Interviewer: The target is a cyanobacterial Nif11 domain-containing protein: MSQSTLTISGLEDFMQLVLEDQVLQDKLQACPDEESLVSCVVQLGQEKGYRFTDEEVREKLAQIREEHEFTYPLSDVPPQILYFY

The starting nanobody, numbered sequentially, is: QVQLVESGGGLVQAGGSLRLSCAASGSTFSILAVGWYRQAPGKERELVAAISIDSGSTYYADSVKGRFTISRDNAKNTVYLQMNSLKPEDTAVYYCAAKLLFRRDNYWGQGTQVTVSS

A model of the two together, with the target as the first chain:
Amino acid sequence: MSQSTLTISGLEDFMQLVLEDQVLQDKLQACPDEESLVSCVVQLGQEKGYRFTDEEVREKLAQIREEHEFTYPLSDVPPQILYFY
Amino acid sequence: QVQLVESGGGLVQAGGSLRLSCAASGSTFSILAVGWYRQAPGKERELVAAISIDSGSTYYADSVKGRFTISRDNAKNTVYLQMNSLKPEDTAVYYCAAKLLFRRDNYWGQGTQVTVSS
Repeated sequence: MSQSTLTISGLEDFMQLVLEDQVLQDKLQACPDEESLVSCVVQLGQEKGYRFTDEEVREKLAQIREEHEFTYPLSDVPPQILYFY
Repeated sequence: QVQLVESGGGLVQAGGSLRLSCAASGSTFSILAVGWYRQAPGKERELVAAISIDSGSTYYADSVKGRFTISRDNAKNTVYLQMNSLKPEDTAVYYCAAKLLFRRDNYWGQGTQVTVSS
């Protein structure tokens, strides 16, 4: 059985948690490069009870960077609406 | 661990030009977008222009379209705001701000003063 949607909270749920947790944000900002950031996200996610892979993180980061469109001014907005047209 | 340093502000006559620079250092891989904001005395801070780092997509406030151009030099980790045909109402402190991966809040520079005399 490869049905991952039944048992994991997914990367997006963890990313929402990060945006509400200054300690997690600071830990992730301490990573020196993007490859280290991917590993940090996976490790911190596991510590918080989330399950996702390095590849899922890489795909999500690429998606965020590829979409690069503004829906709102640069301000404090929820991440699910960042870069929407 | 991102730092932003603005430069290029100053005093200029109406109709003149200035180029602002926003130099980023530290973990610059995490920067998704950079915006220029301005705040005049007694007014709310407003977004003037922004650029997405990877795509190069841009945004301009209506009040500056056709006069201001935002651009970037990724090799120098620097974003520029070319301001032409300046007007007294452009007088403000200009701030660059960066939207970062996994951060709720923007990271802000210290600001640079632009004064346009008539």

Designer: All structures and outcomes here are computed predictions rather than laboratory measurements.

Interviewer: The first design changes the binder's S to T at position 55 and R to L at position 103. What happens?

Designer: S55, in CDR2, rests against target H68. R103, in CDR3, contacts target Q25 and Q29, hydrogen-bonds to Q25's backbone and forms a salt bridge with D26. The design is superior by the score and becomes the parent sequence. T55 meets target E66 and E69, while L103 keeps both glutamines without the polar bonds. That salt bridge seems dispensable, though neither mutation can be credited alone.

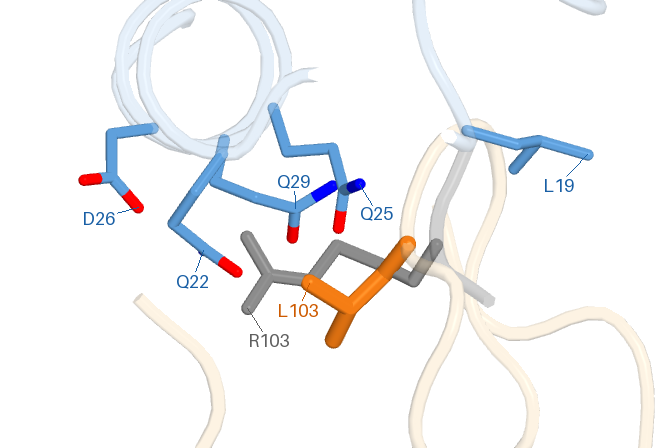
R to L at position 103 near target Q25, D26 and Q29, with the old side chain gray, the new one orange and target residues blue. Dashes in these pictures mark polar contacts in a single prediction; only those that persist from model to model count as bonds in the text.

Interviewer: What about F to D at position 102 and N to Y at position 106?

Designer: Both are in CDR3. F102 sits among target M15, V18, L28, L37, V41 and L61, while N106 has no stable contact. This design is far inferior by the score, with no reliable placement on the target. Burying a charge in that hydrophobic pocket is probably costly.

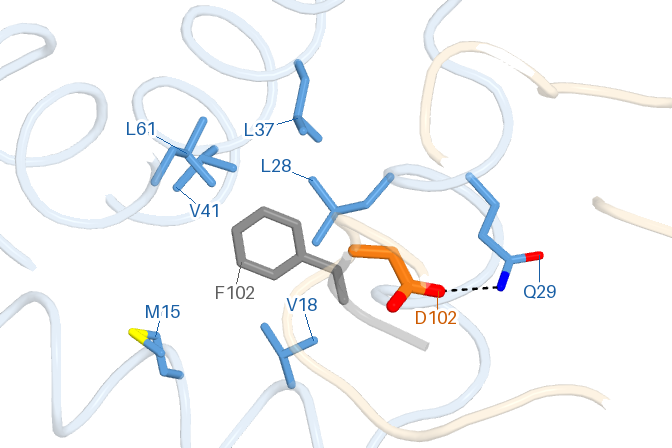
F to D at position 102, with target M15, V18, L28, L37, V41 and L61.

Interviewer: And L to F at position 32, with N to M at position 106?

Designer: L32, in CDR1, lies against target I64 and H68, and N106 has no lasting partner. By the score, the pair is greatly inferior, and the binding mode is uncertain. The ring may crowd the target helix, but both designs that alter position 106 lose out, so that mutation could also matter.

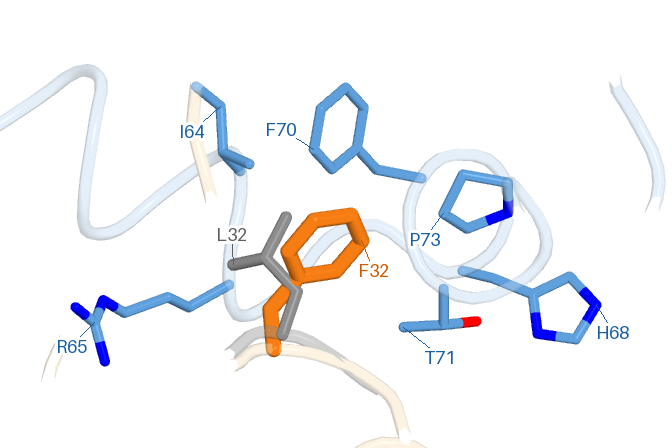
L to F at position 32, near target I64, R65 and H68.

Interviewer: Next come F to I at position 29 and F to A at position 102.

Designer: F29, in CDR1, covers target P32, D33, E34 and L37, and its backbone hydrogen-bonds to R65. F102 fills the pocket. The result is far inferior by the score and has no dependable pose. Removing both rings probably sacrifices too much buried surface.

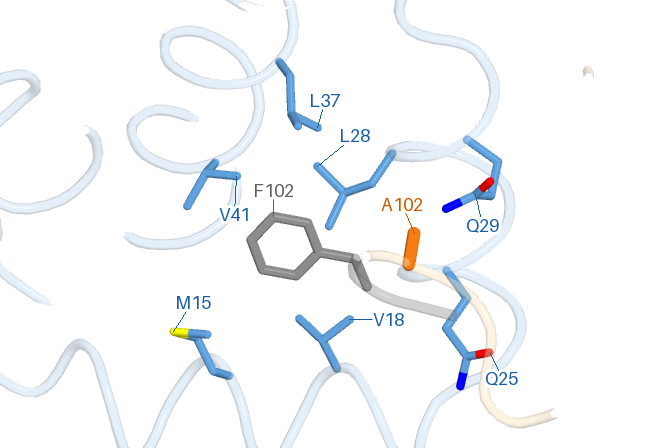
F to A at position 102, laid onto the parent's pose, with target M15, V18, L28 and L37.

Interviewer: How about S to D at position 57, L to R at position 101 and L to I at position 103?

Designer: S57, in CDR2, touches target E69. L101 contacts target L61 and I64 and makes a backbone hydrogen bond to Q29, while L103 rests on Q25 and Q29. The score rates this far inferior, and its placement is unresolved. An acid beside E69 and an arginine against hydrophobic residues are both plausible liabilities.

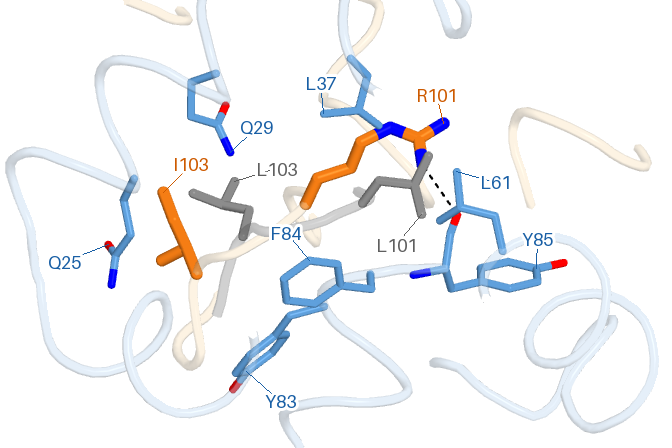
L to R at position 101 and L to I at position 103, near target Q25, Q29 and L61.

Interviewer: Suppose we take L to Y at position 100 and R to Y at position 104?

Designer: In CDR3, L100 only grazes target Q29, and R104 has a backbone hydrogen bond to target Q25. This is markedly inferior by the score, without a trustworthy pose. Those sparse contacts don't explain it, though the bulky rings might reshape the loop carrying F102.

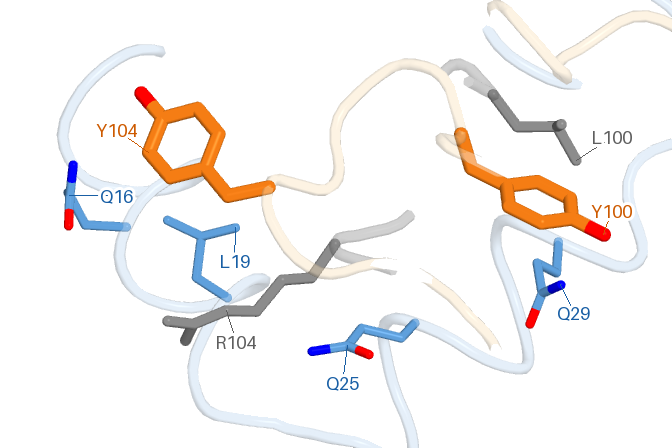
L to Y at position 100 and R to Y at position 104, near target L19, Q25 and Q29.

Interviewer: What follows from T to D at position 55 and F to W at position 102?

Designer: T55 lies against target E66 and E69, and F102 occupies the hydrophobic pocket. The design comes out far inferior by the score, with no settled position. Tryptophan may be too large, and aspartate may repel the glutamates.

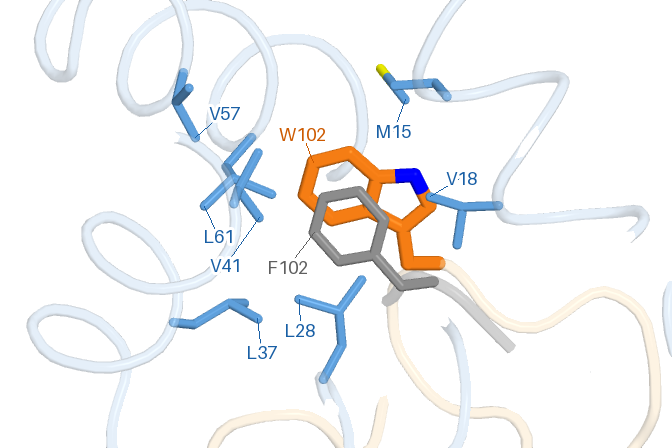
F to W at position 102, among target M15, V18, L28, L37, V41 and L61.

Interviewer: And T to V at position 55, with F to I at position 102?

Designer: These replace the same threonine by the glutamates and the same ring in the pocket. By the score, the design is much inferior. The pose shifts, V55 keeps only target E69, and I102 reaches only M15, L37 and L61. Binder D54 leaves target R65 and approaches the like-charged E69. Hydrophobicity alone seems insufficient to hold the parent's arrangement.

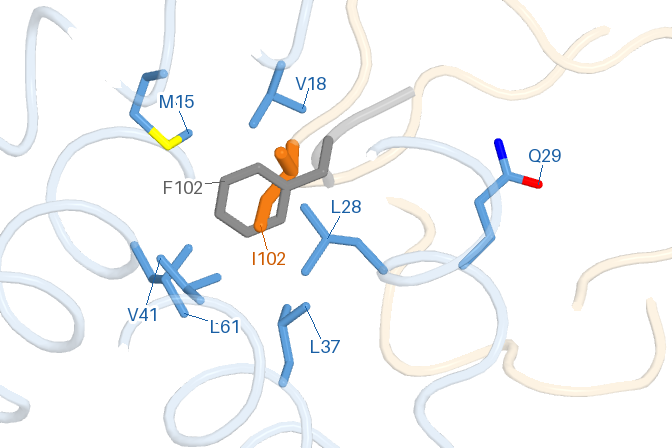
F to I at position 102, with target M15, V18, L28, L37, V41 and L61.

Interviewer: What about S to M at position 30 and L to V at position 100?

Designer: S30, in CDR1, has no consistent contact, and L100 just brushes target Q29. This design is superior by the score and becomes the parent sequence. In a shifted pose, M30 lies against target Q29 and L37, and binder Y107 gains a hydrogen bond to Q29. V100 remains peripheral. Methionine plausibly extends the hydrophobic contact at the pocket's rim, although valine may contribute through loop shape.

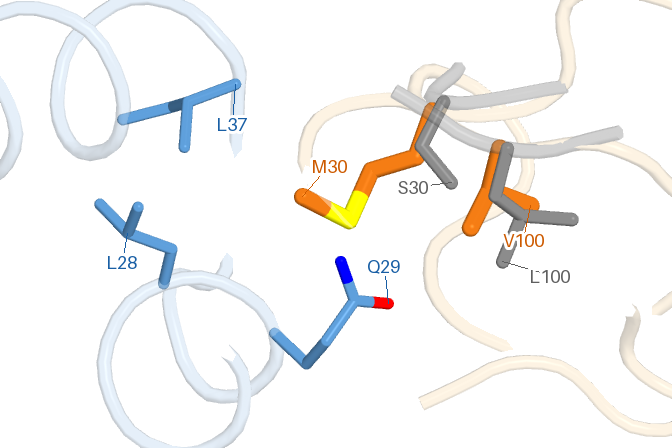
S to M at position 30 and L to V at position 100, near target L28, Q29 and L37.

Interviewer: Consider D to K at position 54, T to L at position 58 and Y to H at position 59.

Designer: In CDR2, D54 forms a salt bridge with target R65, T58 skims target F70, and Y59 rests on F70. The combination is inferior by the score. K54 contacts R65 and E66 without a salt bridge, L58 has no regular partner, and H59 stays on F70. The charge reversal may hurt, but binder R104 also loses its bond to target Q25.

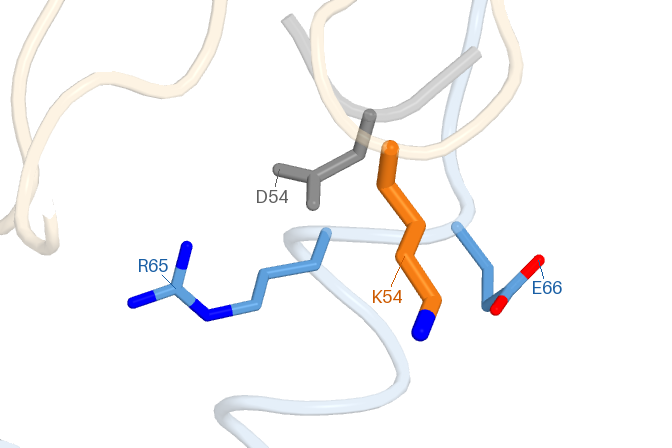
D to K at position 54, beside target R65 and E66.

Interviewer: What do D to G at position 54 and F to V at position 102 do?

Designer: D54 pairs with target R65, and F102 spans the pocket. The score puts this far inferior to the parent sequence. G54 hardly reaches R65, and V102 retains only target L28. Binder S52 and T55 gain hydrogen bonds to target H68's backbone, but these apparently cannot offset the losses, which include M30's contact with target L37.

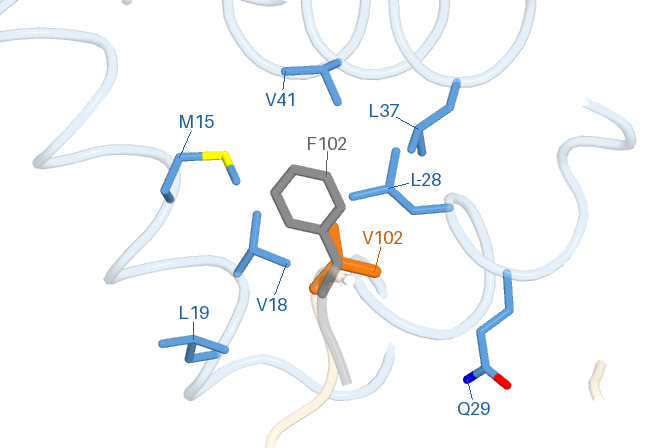
F to V at position 102, with target M15, V18, L28 and L37.

Interviewer: Then I to L at position 31, L to P at position 32 and S to T at position 57?

Designer: I31 lightly touches target R65, L32 contacts I64, and S57 grazes F70. This is heavily inferior by the score, and no credible pose emerges. Proline restricts the backbone and could distort CDR1, although it isn't tested alone.

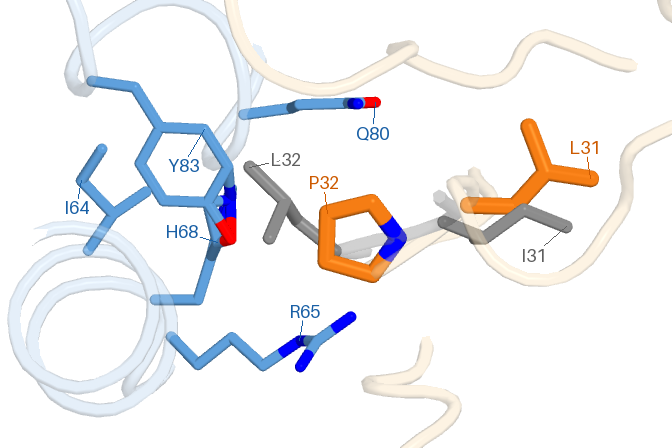
I to L at position 31 and L to P at position 32, near target I64, R65 and H68.

Interviewer: How do S to Q at position 52 and T to S at position 58 fare?

Designer: S52, in CDR2, sits against target F70, which T58 only brushes. The design is about level by the score, so the parent sequence stays. Q52 keeps F70, reaches target H68 and hydrogen-bonds to its backbone, while S58 remains marginal. A longer side chain evidently fits at 52, but an extra hydrogen bond doesn't guarantee a gain.

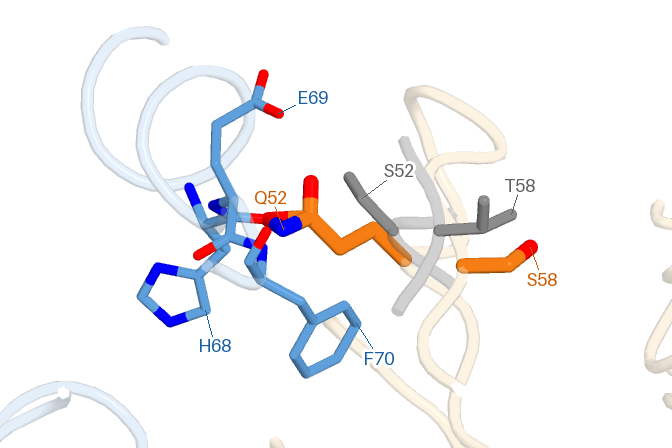
S to Q at position 52 and T to S at position 58, near target H68, E69 and F70.

Interviewer: What about V to K at position 100, L to S at position 101 and F to Y at position 102?

Designer: V100 skims target Q29, L101 bonds to Q29 through its backbone and contacts L61 and I64, and F102 is in the pocket. The design is far inferior by the score, and its pose is unreliable. All three mutations add polarity, which probably suits this hydrophobic patch poorly.

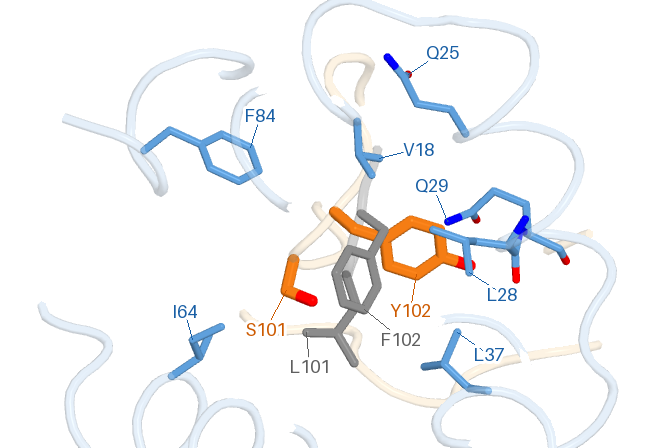
L to S at position 101 and F to Y at position 102, laid onto the parent's pose, near target V18, L28, L37 and I64.

Interviewer: And Y to V at position 59, K to I at position 99 and L to T at position 103?

Designer: Y59 contacts target F70, K99 in CDR3 contacts P79 and Y83, and L103 contacts Q25 and Q29. By the score, this is inferior. V59 keeps F70, I99 keeps only P79, and T103 hydrogen-bonds to Q25 and, through its backbone, to Y83. Binder R104 loses its bond to target Q25. The shorter side chains may cover less surface, but no single cause stands out.

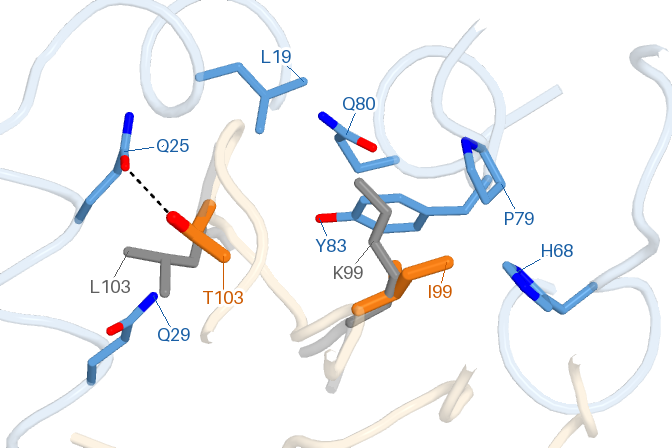
K to I at position 99 and L to T at position 103, near target Q25, Q29, P79 and Y83.

Interviewer: Next are S to D at position 27 and L to G at position 103.

Designer: S27, in CDR1, grazes target Q29 and C31, while L103 rests on Q25 and Q29. The outcome is far inferior by the score. Both new residues make only faint contact, and the backbone bond to target Q29 passes from binder L101 to F102. Glycine probably removes useful packing and loosens CDR3.

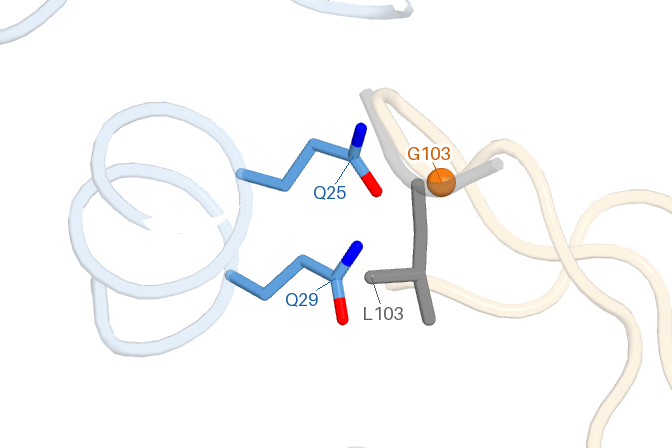
L to G at position 103, beside target Q25 and Q29.

Interviewer: What happens with A to S at position 33, S to R at position 52 and L to R at position 103?

Designer: A33, in CDR1, and S52 both touch target F70, and L103 lies on Q25 and Q29. This design is superior by the score and becomes the parent sequence. The pose shifts, and S33 and R52 each contact target H68 and F70. S33 hydrogen-bonds to H68, R52 to its backbone, and binder K99 to target E69's backbone. R103 returns, touching Q29 without its original salt bridge. A firmer hold on the target loop is a likely reason, though no mutation is isolated.

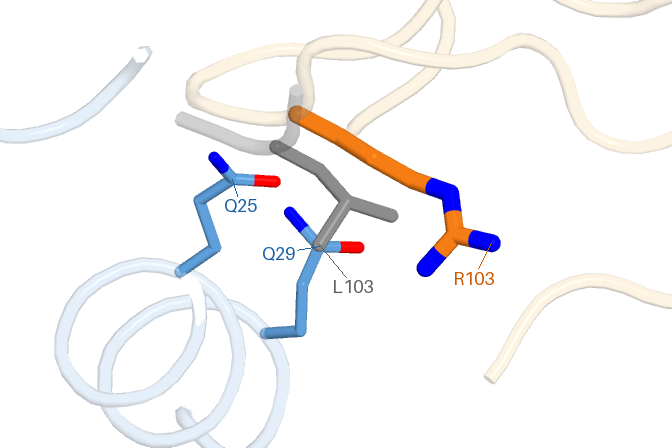
L to R at position 103, beside target Q25 and Q29.

Interviewer: On this parent sequence, what do D to G at position 54 and F to V at position 102 do?

Designer: D54 still pairs with target R65, and F102 still fills the pocket. This time the score is about unchanged, and the parent sequence stays. V102 touches only target M15 and L28, but the pose shifts, letting G54's backbone bond to target E69 and binder R52 bond to E69's backbone. Those bonds may compensate. The same mutations are very costly in the earlier parent, so their effect depends on the surrounding sequence.

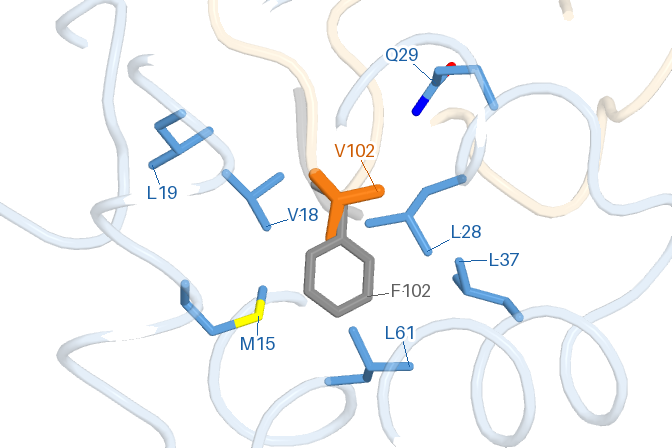
F to V at position 102, with target M15, V18, L28 and L37.

Interviewer: And I to E at position 53, with D to G at position 54?

Designer: I53, in CDR2, has no persistent contact, while D54 has its salt bridge to target R65. The design is inferior by the score. Neither new residue holds the target, and binder M30, T55 and R104 lose their links to target L37, E66 and Q25, respectively. Here the salt bridge seems to go without adequate compensation, though E53 may also contribute.

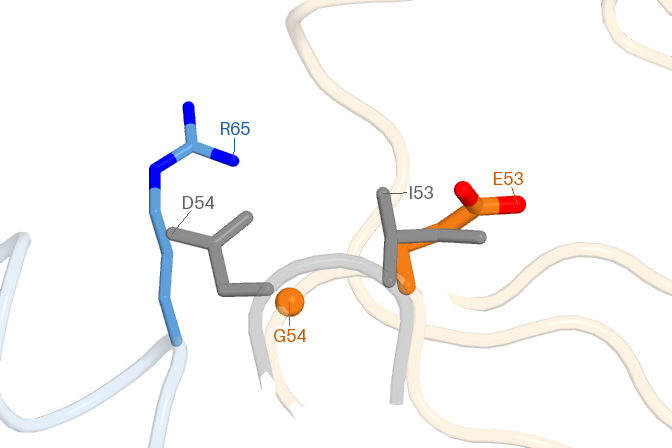
I to E at position 53 and D to G at position 54, near target R65.

Interviewer: Which design is best overall?

Designer: The parent sequence carrying M30, S33, R52, T55 and V100, with R103 restored. It is far superior to the start by the score, and its predicted interface is confident.

Its sequence is: QVQLVESGGGLVQAGGSLRLSCAASGSTFMILSVGWYRQAPGKERELVAAIRIDTGSTYYADSVKGRFTISRDNAKNTVYLQMNSLKPEDTAVYYCAAKVLFRRDNYWGQGTQVTVSS

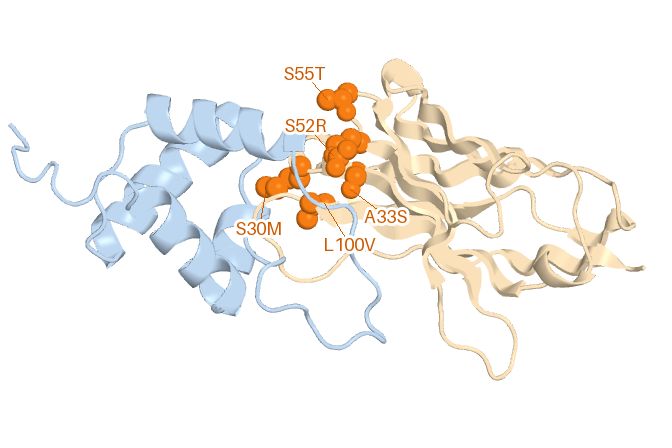
The whole final complex, with the target pale blue, the binder pale orange and side chains that differ from the start as orange spheres.

Interviewer: What does this target want from a binder?

Designer: The predictions favor phenylalanine at binder position 102, filling the pocket of target M15, V18, L28, L37, V41 and L61, supported by hydrophobic F29, M30, L32 and L101. At the target's H68 to F70 loop, they favor hydrogen bonding from S33, R52 and K99, with Y59 against F70. They also favor acidic D54 opposite target R65, neutral T55 by E66, and leucine or arginine at 103 against Q29.

They disfavor designs that put charge or extra bulk in the pocket, polar residues at 101, phenylalanine or proline at 32, or glycine at 103. Shrinking F102 or removing D54 is usually costly, and is tolerated only in a design that gains other bonds to the target loop. Because every mutation comes with others, these preferences remain inferences.